Q: The target is the transcriptional regulator TrmB from Pyrolobus fumarii, possibly just one domain of it: MGPVELAAIEIAAQRVKLPSGREITPLEALKFCYNLSETDIEILIVMLQGGKYDVETLANKLGLSKATINRSLNKLAAIGFVERERETRKTAGRPRYFYYIRDPANLLSKIQNDLDFCAKAFEEGIKNMLLSSLRKAVAKTNE

The starting design is an 80-residue minibinder: DKKEKKKLKKEIKKEKKELIKLAEEAVKKGKKGAYLLNFAVFLYAAFTAFLVKYGDEEFLKQILENMKKNKKIVKKANKQ

Co-folded model of the target and the binder:
Amino acid sequence: MGPVELAAIEIAAQRVKLPSGREITPLEALKFCYNLSETDIEILIVMLQGGKYDVETLANKLGLSKATINRSLNKLAAIGFVERERETRKTAGRPRYFYYIRDPANLLSKIQNDLDFCAKAFEEGIKNMLLSSLRKAVAKTNE
Amino acid sequence: DKKEKKKLKKEIKKEKKELIKLAEEAVKKGKKGAYLLNFAVFLYAAFTAFLVKYGDEEFLKQILENMKKNKKIVKKANKQ
Repeated sequence: MGPVELAAIEIAAQRVKLPSGREITPLEALKFCYNLSETDIEILIVMLQGGKYDVETLANKLGLSKATINRSLNKLAAIGFVERERETRKTAGRPRYFYYIRDPANLLSKIQNDLDFCAKAFEEGIKNMLLSSLRKAVAKTNE
Repeated sequence: DKKEKKKLKKEIKKEKKELIKLAEEAVKKGKKGAYLLNFAVFLYAAFTAFLVKYGDEEFLKQILENMKKNKKIVKKANKQ
């Protein structure tokens, strides 16, 4: 693992101490906002290093079933993180699919915008919850 | 105080821009793992954006120090 890759891991796992004393990492925030599993993150990290991957290669690399990998790839494709490309074999058989990240720079911009949106949605949810509780308290007082 | 928090937020924004620029330099140099580094830096920047908005002075100082540390980490990695 090279020095740039080590730096990336260190930054993505950098703990930030909250006022409660609890520590969280940037990676935990990503998992929360996109509802990602550990498998989803492992696949994404592999693919961010470059290349195209089929289901079998990822399954062998990560020590997981093809079903689990395929489920994660479908999810990552649906949220726009990865692309799927069909390969036509010379011999007869089921089409083979490869997965890759088409434009890493664009993906990074998308993730930043989505995390900003997630943070604002969380903020609005807190405000709405507080307003609902206040309205219930006022209604009980008037009873 | 409110003035000190505004100063810290301005400095954090400056440090964030410099950190992102350093990560983009790795991509321009074609370094192995540069897109993973950009991912990590953008993720860190997005992760802190919400927290910085509502952080007290002590928390903002922590984030500023972390930004400076991350710049050193990336600078060292870019030197190989």

Where do they meet?

A: The binder's second helix lies along a largely hydrophobic, mostly helical surface that includes the target's Ala8, Ile11, Pro26, Leu30 and Leu108. Its third helix runs past the target's Val4, Gln14 and Val16. All structures and outcomes here come from computation, not experiment. Each mutant alters the binder and is compared with the incumbent, the best design so far.

Q: What happens with isoleucine in place of Phe42, which rests on the target's Leu108?

A: The modelled interaction gets stronger, and this mutant becomes the incumbent. Ile42 keeps Leu108 and adds the target's Gln112, so a compact, branched side chain probably fits this helix face better than a ring.

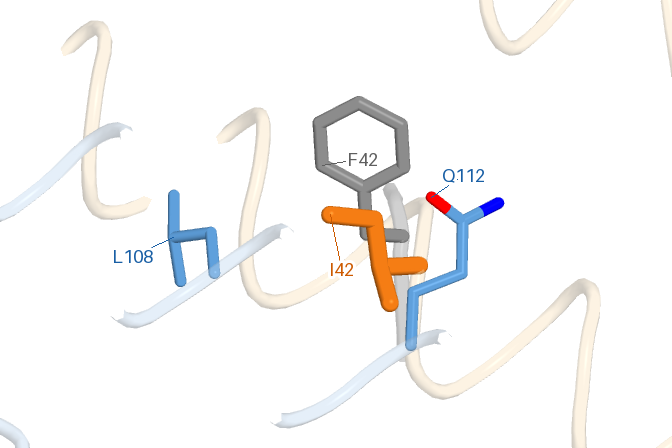
Isoleucine in place of Phe42 beside Leu108 and Gln112, with the old side chain gray, the new one orange and target residues blue. Only one of the repeated predictions is pictured each time, with dashes for its possible hydrogen bonds; a bond that most other predictions lack is treated as absent in the text.

Q: And aspartate in place of Leu43, which touches the target's Pro26 and Leu30?

A: It is predicted to be tolerated, without displacing the incumbent. Asp43 gives up Leu30 but hydrogen-bonds to the backbone of the target's Leu27, which may offset the cost of putting a charge among hydrophobic residues.

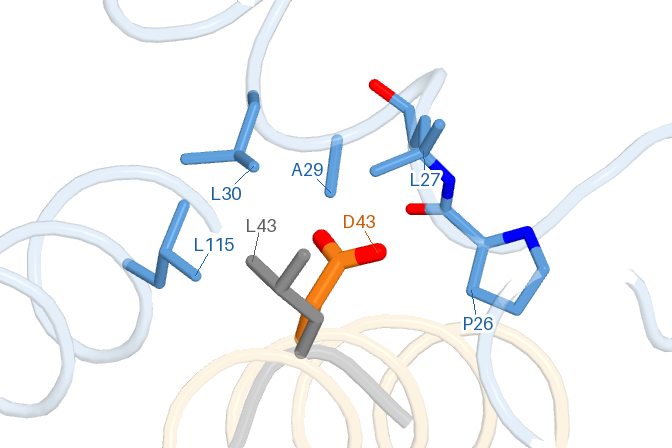
Aspartate in place of Leu43, near the target's Pro26, Leu27 and Leu30.

Q: Phe47 spans the target's Val16, Ile24, Thr25, Pro26 and Ala29. What does isoleucine do there?

A: It brings a large predicted gain and is carried forward. Ile47 keeps only Ile24 and Pro26, while the binder's Phe59 shifts from the target's Val16 to Leu18 and Pro19. Perhaps the ring crowded this spot, though the contacts alone don't explain so large an effect.

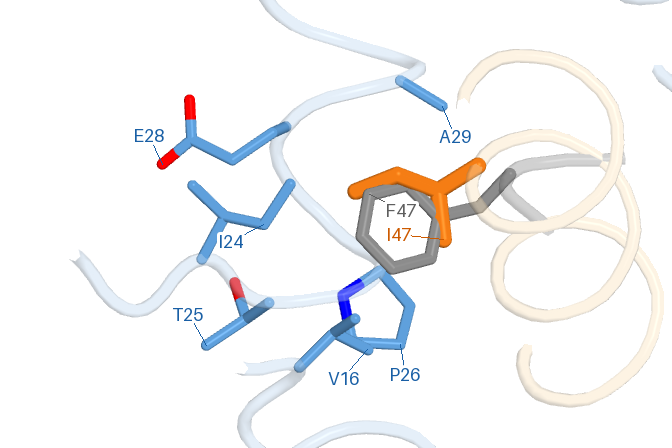
Isoleucine in place of Phe47, with the target's Val16, Ile24, Pro26 and Ala29.

Q: What about aspartate in place of Lys31, which touches the target's Val4, together with phenylalanine in place of Tyr35, which covers its Pro104, Ala105 and Leu108?

A: This is a much poorer predicted binder. Asp31 still meets Val4, but Phe35 retains only Pro104. The lost packing or the reversed charge could be responsible; the pairing leaves that open.

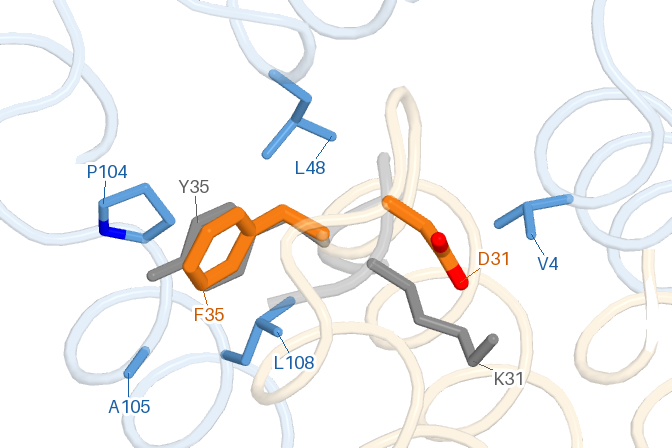
Aspartate in place of Lys31 and phenylalanine in place of Tyr35, near the target's Val4, Pro104 and Leu108.

Q: Tyr44 lies against the target's Ile11 and Pro26. How does alanine fare in its place?

A: The modelled interaction holds about level, so the incumbent stays. Ala44 touches just Pro26, while the binder's Phe50 picks up the target's Cys33 and Cys118. The tyrosine ring seems dispensable.

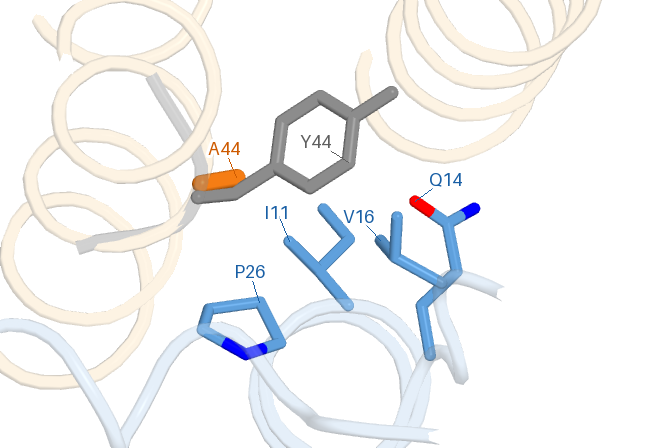
Alanine in place of Tyr44, beside the target's Ile11 and Pro26.

Q: And glycine in place of Ala40, which nestles among the target's Ala8, Ile11 and Ala12?

A: The predicted loss is large. Gly40 hardly reaches those residues. Removing the methyl group probably leaves a cavity, and glycine also tends to loosen a helix.

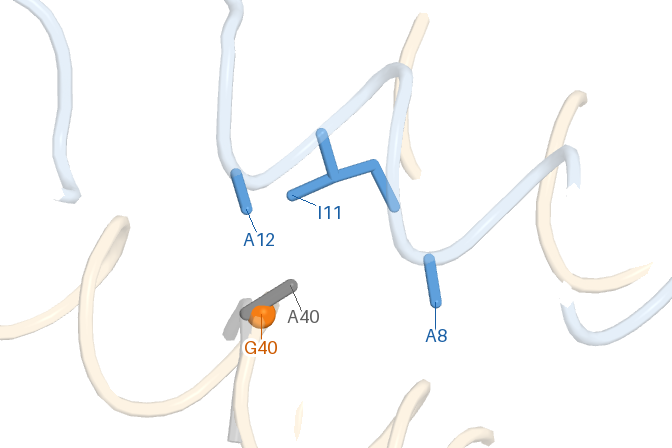
Glycine in place of Ala40, facing the target's Ala8, Ile11 and Ala12.

Q: Ala77 touches the target's Val4. What comes of tyrosine there?

A: The modelled interaction gets much weaker. Tyr77 packs against the target's Pro3, Val4 and Ala7 and hydrogen-bonds to the Pro3 backbone, but the binder's Lys32 and Gln80 lose their contacts with the target's Glu5 and Pro3. The bulky ring may push this end of the interface out of position.

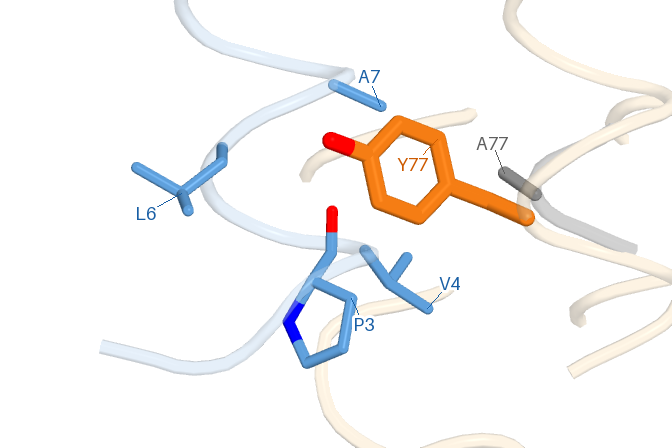
Tyrosine in place of Ala77, by the target's Pro3, Val4 and Ala7.

Q: Phe39 sits among the target's Leu30, Leu48, Leu108 and Ile111. What if tryptophan replaces it, with valine in place of Tyr44, against the target's Ile11 and Pro26?

A: The pair is predicted to be damaging. Val44 keeps both partners. Trp39 trades Ile111 for the target's Leu27 and Ile45, and the binder's Tyr35 and Asn38 come away from Leu108. Since alanine is tolerated at 44, an oversized tryptophan is the likelier cause, though it isn't tested alone.

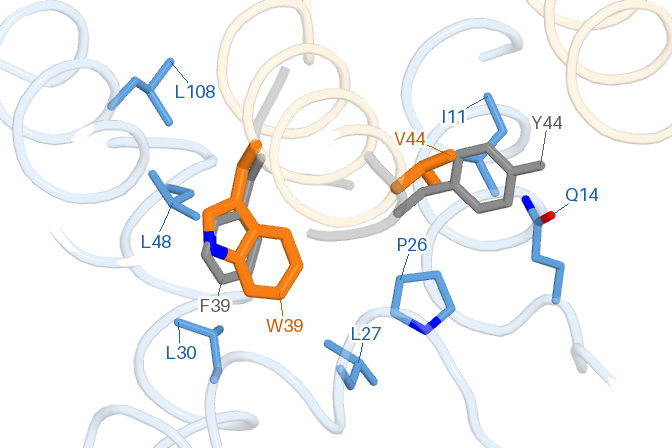
Tryptophan in place of Phe39 and valine in place of Tyr44, with the target's Ile11, Pro26, Leu30, Leu48 and Leu108.

Q: In the incumbent, Leu43 contacts the target's Pro26, Leu27 and Leu30. How about lysine in its place?

A: The result is a far poorer predicted binder. Lys43 loses Leu27 and shows no hydrogen bond like aspartate's, so its charge probably sits in hydrophobic surroundings with nothing to compensate.

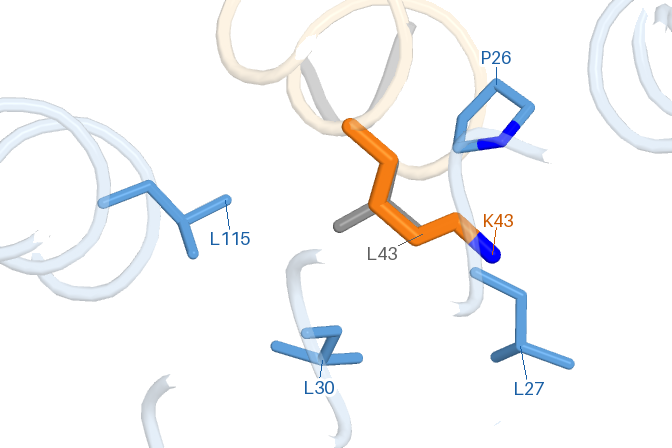
Lysine in place of Leu43, near the target's Pro26, Leu27 and Leu30.

Q: What follows from isoleucine in place of Phe59, which leans on the target's Leu18 and Pro19?

A: There is no clear predicted gain or loss. Ile59 keeps Pro19 alone, suggesting that the ring's contact with Leu18 adds little.

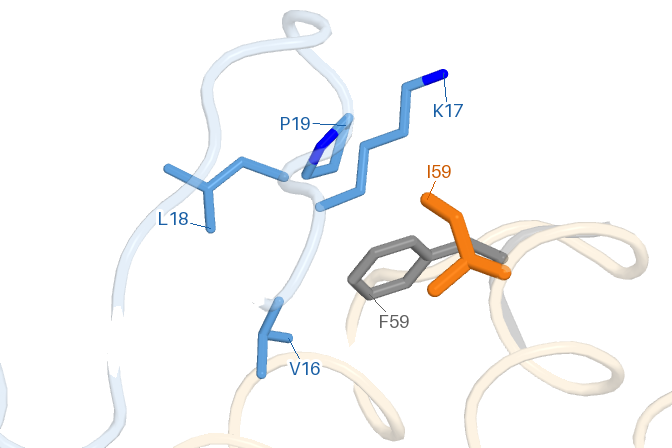
Isoleucine in place of Phe59, beside the target's Leu18 and Pro19.

Q: And threonine in place of that same Phe59?

A: This too is predicted to be tolerated, and the incumbent remains. Thr59 has no consistent contact with the target, but the binder's Ile47 and Leu51 now reach the target's Val16. Position 59 appears peripheral.

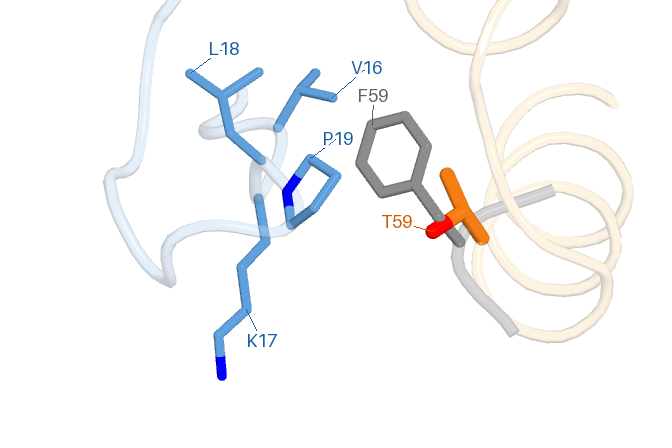
Threonine in place of Phe59, with the target's Val16, Leu18 and Pro19.

Q: Gly33, in a loop, only grazes the target's Val4 and Glu5, and Ile47 meets its Ile24 and Pro26. What about isoleucine in place of Gly33 plus valine in place of Ile47?

A: Together they are predicted to be severely damaging. The complex can't be modelled reliably, so no contacts explain it. The loop may need glycine's flexibility, or valine may be too short.

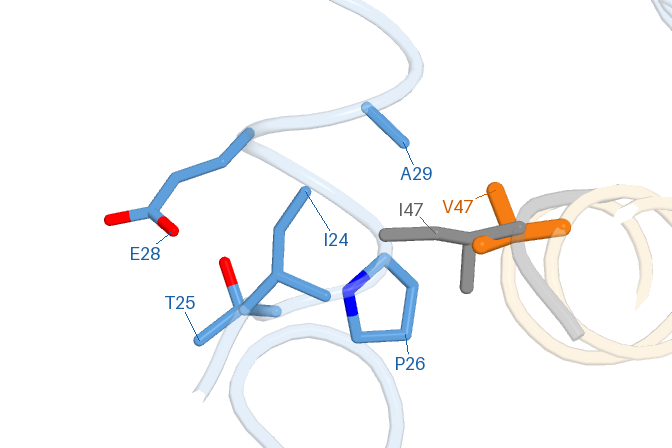
Valine in place of Ile47, near the target's Ile24 and Pro26.

Q: How does the design take tyrosine in place of Phe39, amid the target's leucines and Ile111, with asparagine in place of Ala40, against its Ala8, Ile11 and Ala12?

A: The modelled interaction weakens sharply. Tyr39 keeps the same partners, while Asn40 hydrogen-bonds to the Ala8 backbone and loses Ile11. Both changes put polar groups in hydrophobic spots, and either could be at fault.

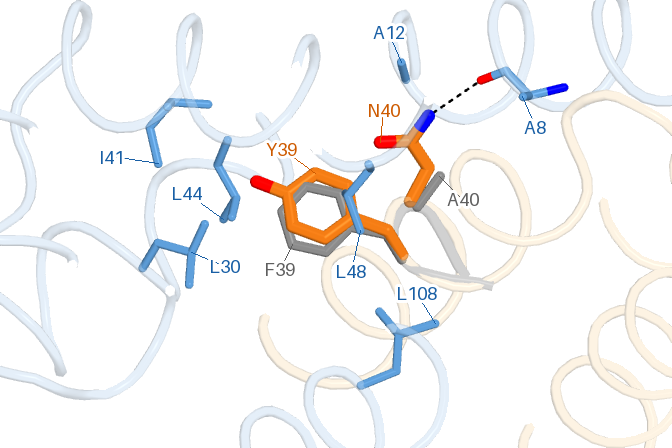
Tyrosine in place of Phe39 and asparagine in place of Ala40, with the target's Ala8, Ala12, Leu30, Leu48 and Leu108.

Q: What about alanine in place of Tyr35, over the target's Pro104, Ala105 and Leu108?

A: A large predicted loss follows. Ala35 merely brushes the target's Leu48 and Leu108. Covering this patch probably matters, which would also fit the earlier mutant in which Phe35 covers less of it.

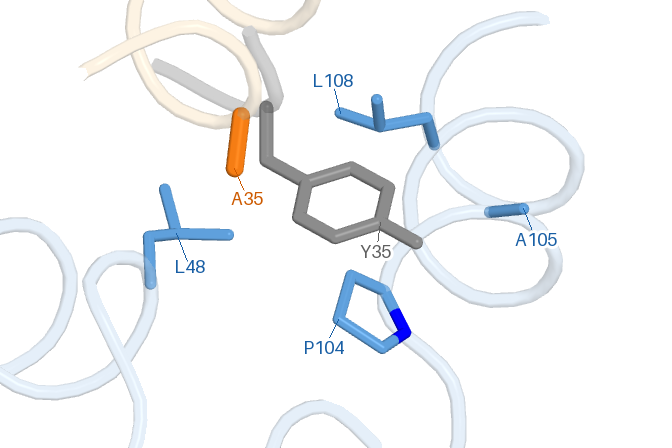
Alanine in place of Tyr35, by the target's Pro104, Ala105 and Leu108.

Q: Leu37 lies on the target's Val4, Ala7 and Ala8. What does asparagine do in its place?

A: It makes a poorer predicted binder. Asn37 hydrogen-bonds to the Ala8 backbone but loses Ala7, and the bond apparently doesn't make up for leucine's hydrophobic packing.

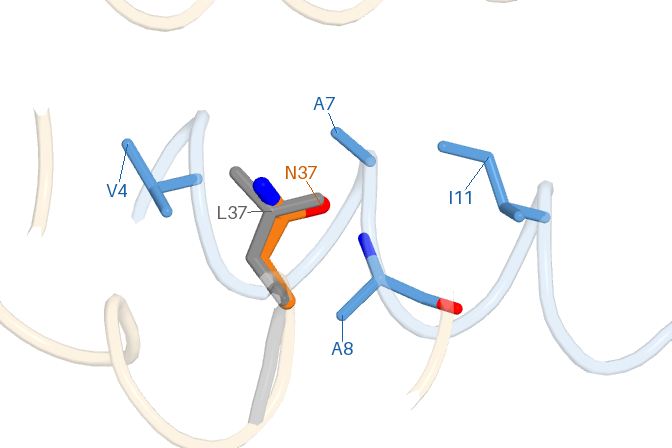
Asparagine in place of Leu37, against the target's Val4, Ala7 and Ala8.

Q: And leucine in place of Asn38, which touches the target's Leu108, with methionine in place of Tyr54, which by now only skims its Glu123 and Ile126?

A: The combination is predicted to be advantageous and becomes the incumbent. Leu38 stays on Leu108, and Met54 has only a faint contact with the target's Pro19. The binder's Phe50 gains the target's Cys33 and Cys118, and its Leu51 gains the target's Val16. Leucine plausibly suits a hydrophobic neighbor better than asparagine, but neither change can be credited alone.

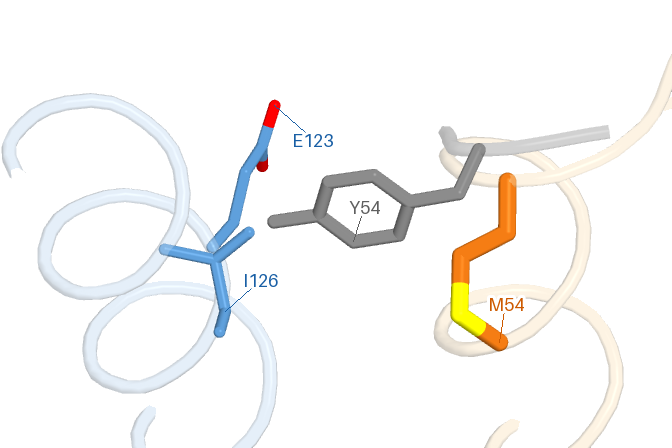
Methionine in place of Tyr54, with the target's Glu123 and Ile126.

Q: Which design is best overall?

A: That last mutant, a far better predicted binder than the start, with a confidently modelled interface. It carries leucine in place of Asn38, isoleucine in place of both Phe42 and Phe47, and methionine in place of Tyr54.

Its sequence is: DKKEKKKLKKEIKKEKKELIKLAEEAVKKGKKGAYLLLFAVILYAAITAFLVKMGDEEFLKQILENMKKNKKIVKKANKQ

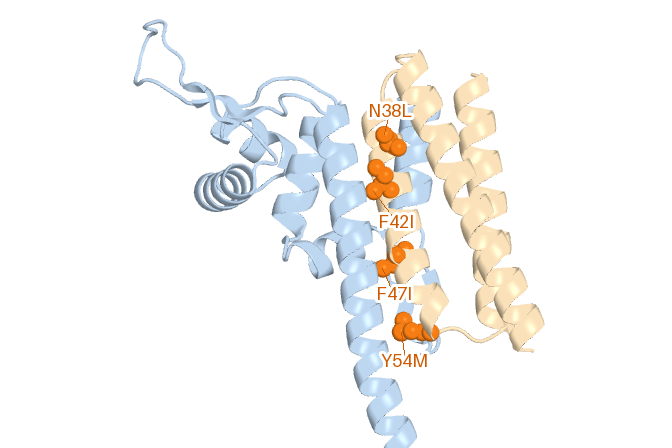
The final complex, with the target pale blue, the binder pale orange and side chains that differ from the start as orange spheres.

Q: So what does this target want from a binder?

A: The predictions favor a hydrophobic second helix with closely fitted side chains. On the binder, that means tyrosine at 35 over the target's Pro104 patch, leucine at 37, alanine at 40, and isoleucine over phenylalanine at 42 and especially 47. Phenylalanine at 39 and leucine at 38 also look suitable, though the evidence comes only from paired changes. Position 43 takes leucine, or an aspartate that bonds to the target's backbone, while 44 and 59 accept smaller residues.

The predictions argue against trimming 35 or 40 and against putting asparagine at 37, lysine at 43 or a bulky ring at 77. A new hydrogen bond or extra contact is not enough if it comes at the cost of the hydrophobic fit.